Biochemist: The target is a DUF4240 domain-containing protein from Microbacteriaceae, possibly just one domain of it, with this sequence: MTETEFYALIDTARPSATPDSPSADPDALREVLSRLPDDVVAAFAAEFRRQLVRLNRWSLWDAGYAAAGGMGDDAFHYFRSWLIGKGAEVVDVALTDPELLVPYLDTDELENELLEYVAEEVLDDRGIEDDENGADLEPTDGEPEGVRFDEETSEERHPKLAAWSAEASSGFGLDV

The starting minibinder is: MEEWTEAEIRDFIEEQTGGGELTSRRYLSAFANFLEELKEEGYSSEQIKEMMFLFLDVAEEIQKERREARQ

Structural biologist: Every structure and outcome here is computed by a structural model, so the effects are plausible but have not been verified by measurement.

Biochemist: What happens with glutamate in place of the binder's Leu56?

Structural biologist: That change is predicted to destabilize the complex. Leu56, on the binder's third helix, lies against the target's Val32 and Arg35, and with glutamate the model cannot place the binder reliably. An acid near an arginine might look attractive, but it probably makes a poor cover for the nonpolar valine. The starting design remains the running best.

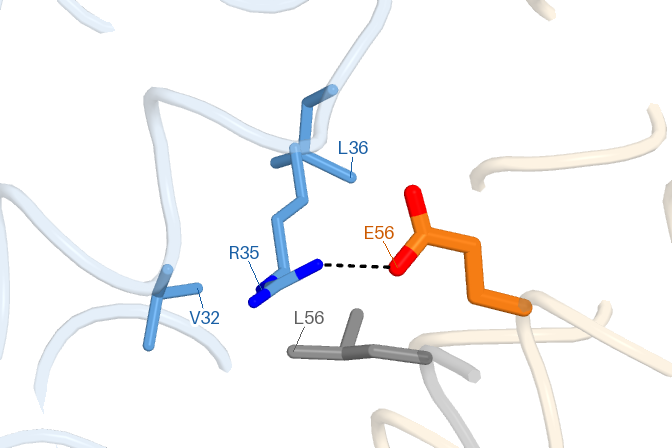
Glutamate in place of Leu56 near the target's Val32, Arg35 and Leu36, with the old side chain gray, the new one orange and target residues blue. These views use one predicted model apiece and draw its polar contacts as dashes; only those that persist from model to model count as bonds in the text.

Biochemist: And tyrosine in place of Leu56?

Structural biologist: It is expected to reduce affinity sharply, and it is not kept. Again no dependable binding arrangement emerges. Tyrosine has plenty of nonpolar surface, so I infer that size and shape also matter: a rigid ring may not fit where leucine meets the target's Val32 and Arg35.

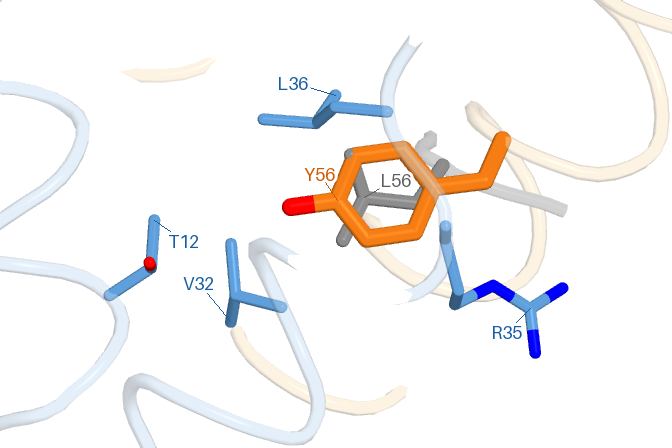
Tyrosine in place of Leu56, with the target's Thr12, Val32, Arg35 and Leu36.

Biochemist: How about a mutant with arginine in place of the binder's Ala32, isoleucine in place of Leu56 and tyrosine in place of Asp57?

Structural biologist: Together they are predicted to destabilize the complex severely, so all are dropped. In the running best, Ala32 on the second helix touches the target's Glu5, Leu56 meets its Val32 and Arg35, and Asp57 forms a salt bridge with that arginine. The mutant's position on the target is uncertain. Tyrosine cannot preserve the charge pair, but no single change can be blamed.

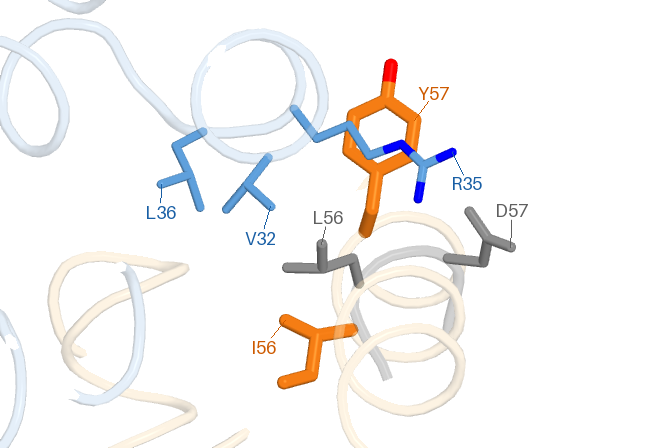
Isoleucine in place of Leu56 and tyrosine in place of Asp57, overlaid on the earlier pose beside the target's Val32, Arg35 and Leu36.

Biochemist: What does phenylalanine in place of the binder's Lys39 do?

Structural biologist: A large drop in affinity is expected, and the lysine stays. From the second helix, Lys39 makes a salt bridge with the target's Asp11, whereas the mutant has no convincing docked position. An uncharged ring presumably leaves that carboxylate without a partner.

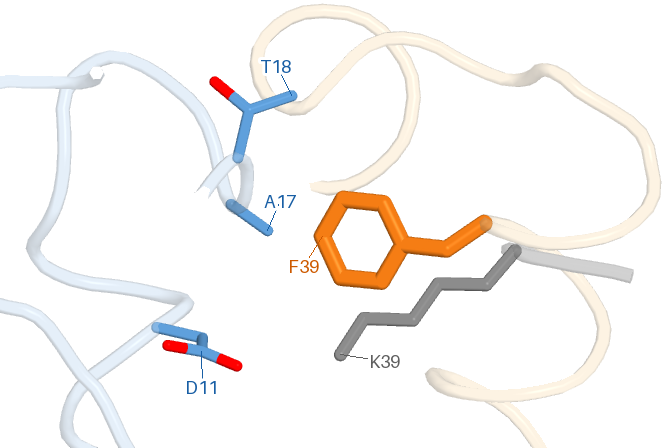
Phenylalanine in place of Lys39, overlaid on the earlier pose with the target's Asp11, Ala17 and Thr18.

Biochemist: What about leucine in place of the binder's Lys49?

Structural biologist: This is predicted to destabilize the complex greatly and is set aside. Lys49, on the third helix, only grazes the target's Thr12, Arg14 and Pro15, yet with leucine the model loses confidence in the docking. Such light contacts don't explain so large an effect.

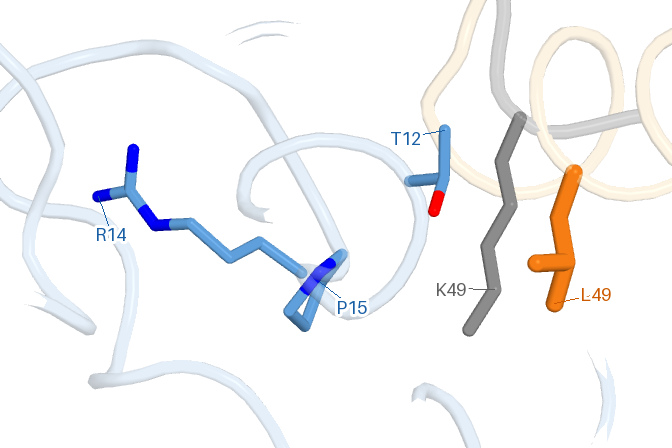
Leucine in place of Lys49, near the target's Thr12, Arg14 and Pro15.

Biochemist: And methionine in place of the binder's Asp57?

Structural biologist: Methionine is expected to reduce affinity markedly, so the starting design is still the running best. The mutant cannot be placed with any assurance. This time Asp57 is changed alone, which suggests that its salt bridge to the target's Arg35 matters and that a neutral, flexible chain is no substitute.

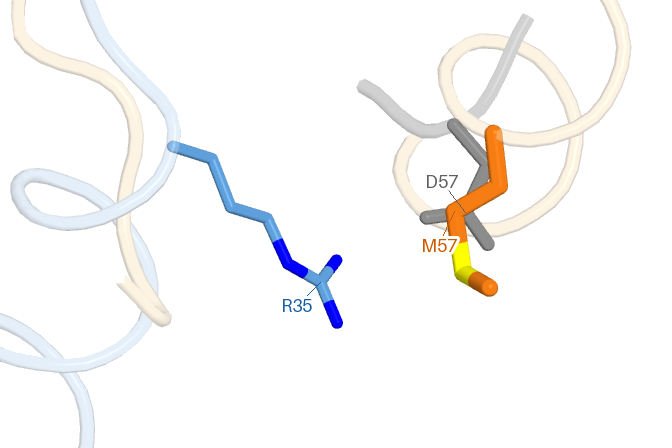
Methionine in place of Asp57, overlaid on the earlier pose beside the target's Arg35.

Biochemist: How does lysine in place of the binder's Leu35 fare?

Structural biologist: It is predicted to stabilize the complex substantially, and this mutant becomes the running best. Leu35, on the second helix, rests against the target's Ala8. Lysine keeps that contact and adds a salt bridge to the target's Asp11, while the binder's Lys39 gives up its own bridge to that residue. The binder's Lys49 also gains a hydrogen bond to the backbone of the target's Arg14. Lysine probably suits the spot because it combines a hydrocarbon stem for the alanine with a charged tip for the aspartate.

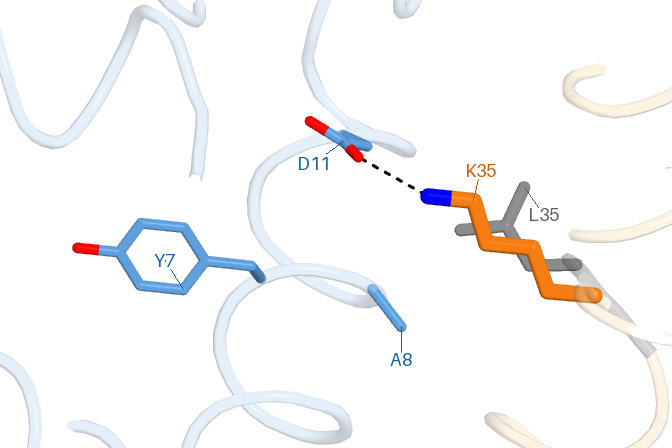
Lysine in place of Leu35, with the target's Tyr7, Ala8 and Asp11.

Biochemist: With Lys35 carried forward, what does glutamate in place of the binder's Leu56 do?

Structural biologist: Here it is expected to reduce affinity steeply, and it is discarded. As before, leucine's contacts with the target's Val32 and Arg35 give way to an uncertain arrangement. The gain on the second helix apparently cannot compensate for a charge in this nonpolar spot.

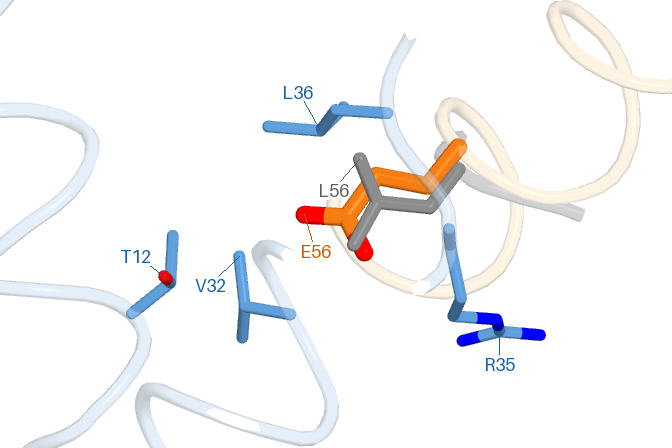
Glutamate in place of Leu56, with the target's Thr12, Val32, Arg35 and Leu36.

Biochemist: What about leucine in place of the binder's Tyr27?

Structural biologist: That is expected to enhance affinity, and it joins Lys35 in the running best. Tyr27, on the second helix, leans on the target's Leu36 and Pro37, while leucine touches only Pro37. A smaller side chain may sit more comfortably against this loop, though the contacts alone don't account for the gain.

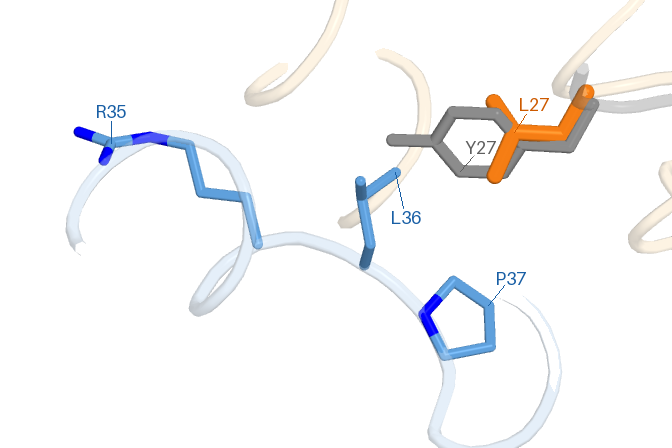
Leucine in place of Tyr27, near the target's Arg35, Leu36 and Pro37.

Biochemist: And arginine in place of its neighbor, the binder's Leu28?

Structural biologist: The prediction is a strongly destabilized complex, so leucine stays. Leu28 nestles among the target's Met1, Glu5 and Val40, and the arginine mutant finds no trustworthy placement. Although Glu5 offers an opposite charge, the methionine and valine probably make this a costly place to bury a charged group.

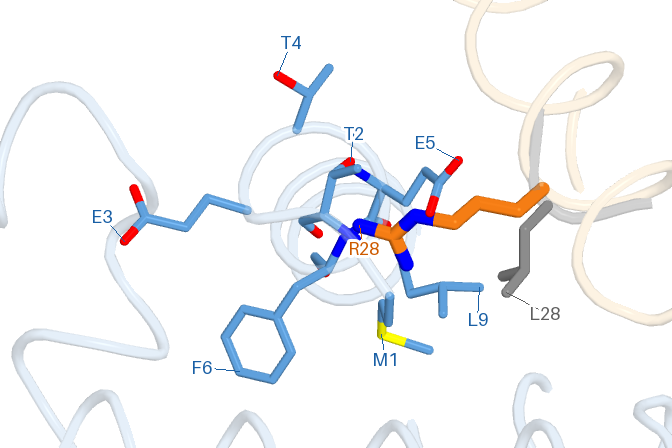
Arginine in place of Leu28, overlaid on the earlier pose with target residues including Met1, Glu5, Phe6 and Leu9.

Biochemist: What comes of serine in place of the binder's Phe53?

Structural biologist: It is expected to reduce affinity heavily and is not carried forward. From the third helix, Phe53 spans the target's Thr12, Glu31, Val32 and Arg35, but serine merely brushes Arg35. The binder's Lys35 also stops packing against the target's Asp11. A new salt bridge from the binder's Glu60 to the target's Arg35 appears, but seemingly cannot make up for the surface the ring covered.

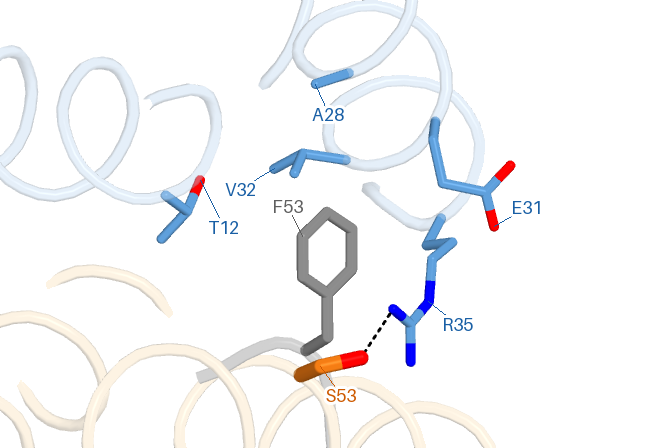
Serine in place of Phe53, with the target's Thr12, Ala28, Glu31, Val32 and Arg35.

Biochemist: How about glutamine in place of the binder's Glu60?

Structural biologist: This change is predicted to stabilize the complex, giving a new running best. Glu60, further along the third helix, hardly reaches the target's Arg35. Glutamine lies against that residue and hydrogen bonds to its backbone. The likely reason is that an amide can donate a hydrogen bond to a backbone carbonyl, which a charged carboxylate cannot.

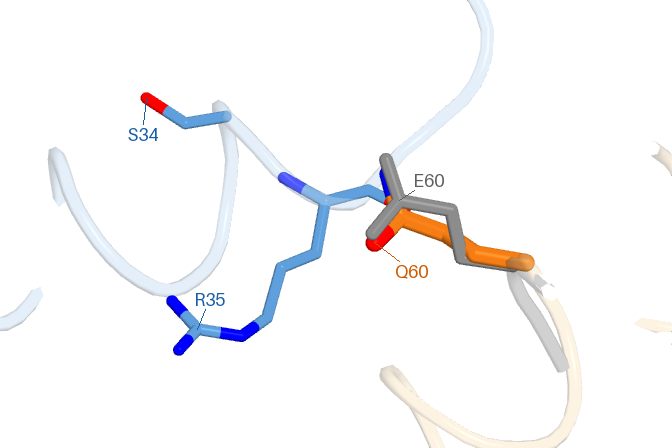
Glutamine in place of Glu60, beside the target's Ser34 and Arg35.

Biochemist: What does methionine in place of the binder's Leu28 do?

Structural biologist: Predicted affinity is essentially unchanged, and the running best keeps leucine. Methionine preserves the contacts with the target's Met1, Glu5 and Val40 and also reaches its Leu9, with no net benefit. Taken with the arginine mutant, this suggests the site accepts some variation in shape provided the side chain is nonpolar.

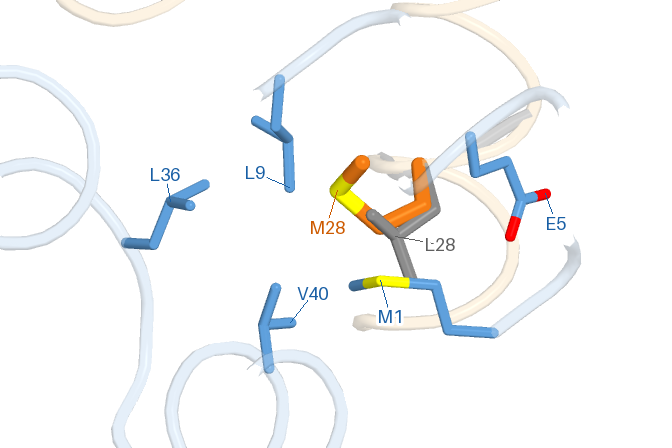
Methionine in place of Leu28, with the target's Met1, Glu5, Leu9, Leu36 and Val40.

Biochemist: What about tyrosine in place of the binder's Phe31, glutamate in place of Lys49 and lysine in place of Asp57, all together?

Structural biologist: The combination is predicted to destabilize the complex greatly, and none of it is kept. In the running best, Phe31 on the second helix covers the target's Ala8 and Leu9, Lys49 bonds to the backbone of its Arg14, and Asp57 pairs with its Arg35. The mutant has no reliable bound arrangement. An added hydroxyl on a nonpolar patch, a lost hydrogen bond donor and a positive charge facing arginine could each hurt, but their effects cannot be separated.

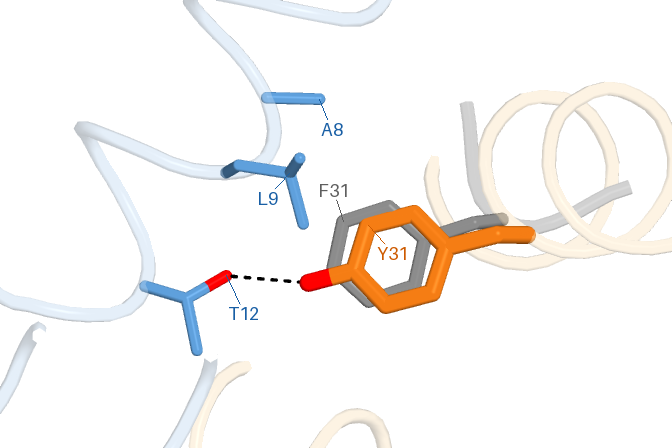
Tyrosine in place of Phe31, near the target's Ala8, Leu9 and Thr12.

Biochemist: And glutamate in place of the binder's Arg25?

Structural biologist: It is expected to leave affinity about the same, so arginine is retained. Arg25, on the second helix, forms a salt bridge with the target's Glu5, whereas glutamate makes no lasting contact with the target. The binder's Ser29 picks up a hydrogen bond to Glu5 involving the backbone. Either that compensates, or the original bridge contributes little.

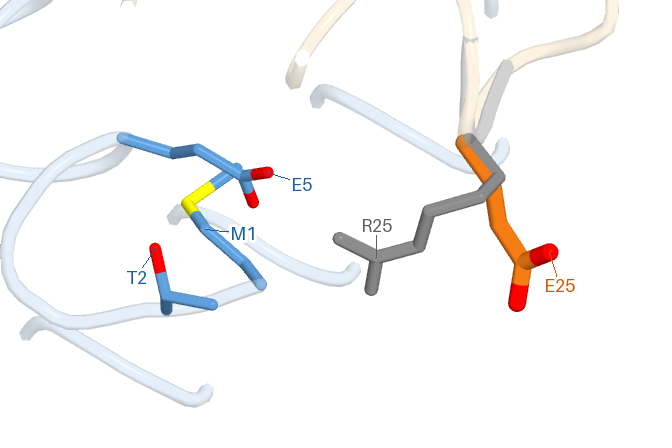
Glutamate in place of Arg25, with the target's Met1, Thr2 and Glu5.

Biochemist: What happens with valine in place of the binder's Ala32, phenylalanine in place of Ser45 and glutamate in place of Arg66?

Structural biologist: Together they are expected to enhance affinity, and all enter the running best. The binder's Val32 keeps alanine's contact with the target's Glu5 and adds Thr4. On the third helix, Ser45 touches only the target's Ser16, while phenylalanine spreads across Arg14, Ser16 and Ala17 in that loop. Position 66 has no persistent target contact with either residue. Elsewhere, the binder's Lys49 now packs against the target's Thr12, and Lys35 loses its contact with the target's Ala8. Broader packing is a plausible explanation, but no one change can be credited.

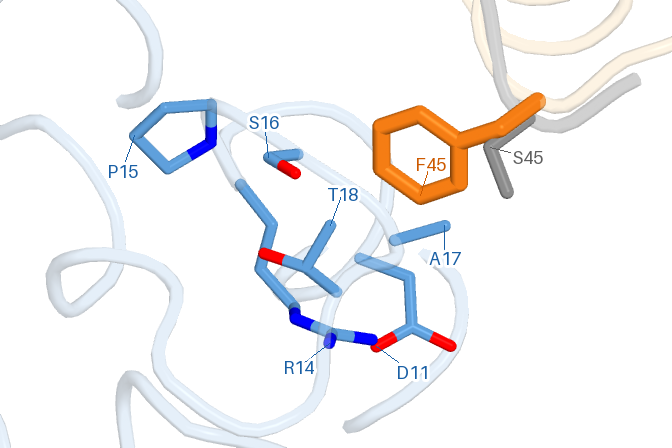
Phenylalanine in place of Ser45, with target residues including Arg14, Pro15, Ser16 and Ala17.

Biochemist: Which design is best overall?

Structural biologist: That mutant, which carries Leu27, Val32, Lys35, Phe45, Gln60 and Glu66. It is predicted to form a far more stable complex than the starting design, with a confidently modelled interface. Its sequence is: MEEWTEAEIRDFIEEQTGGGELTSRRLLSAFVNFKEELKEEGYSFEQIKEMMFLFLDVAQEIQKEEREARQ

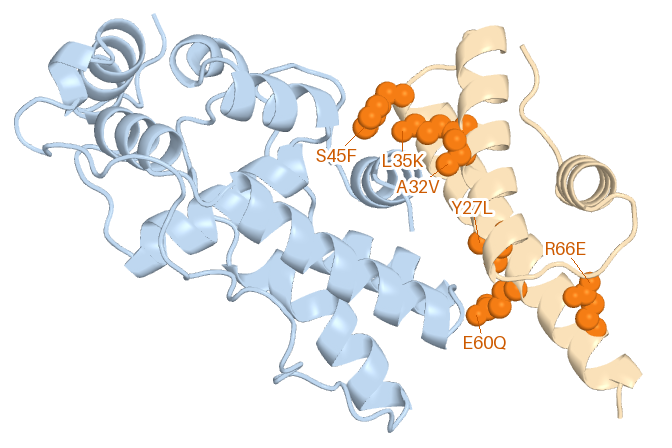
The whole final complex, with the target pale blue, the binder pale orange and side chains that differ from the start as orange spheres.

Biochemist: So what does this target want from a binder?

Structural biologist: The predictions favor two helices with a nonpolar center and well-placed polar partners around it. On the binder, the center needs a large hydrophobic side chain such as Phe53 over the target's Thr12, Glu31 and Val32, Leu56 against its Val32 and Arg35, and leucine or methionine at position 28 by its Met1 and Val40. The binder's Phe31 covers the target's Ala8 and Leu9, though it is never changed alone, and Leu27 is preferred to tyrosine beside the target's Pro37.

Among polar contacts, the predictions favor binder Lys35 for the target's Asp11, Lys49 for the backbone of its Arg14, and Asp57 and Gln60 for the side chain and backbone of its Arg35. The binder's Val32 and Phe45 extend the packing, but are supported only as part of a group, and its Arg25 appears replaceable. The changes to avoid in the binder are arginine at 28, glutamate or tyrosine at 56, shrinking Phe53 to serine, and trading Lys49, Asp57 or a lysine paired with the target's Asp11 for a nonpolar residue.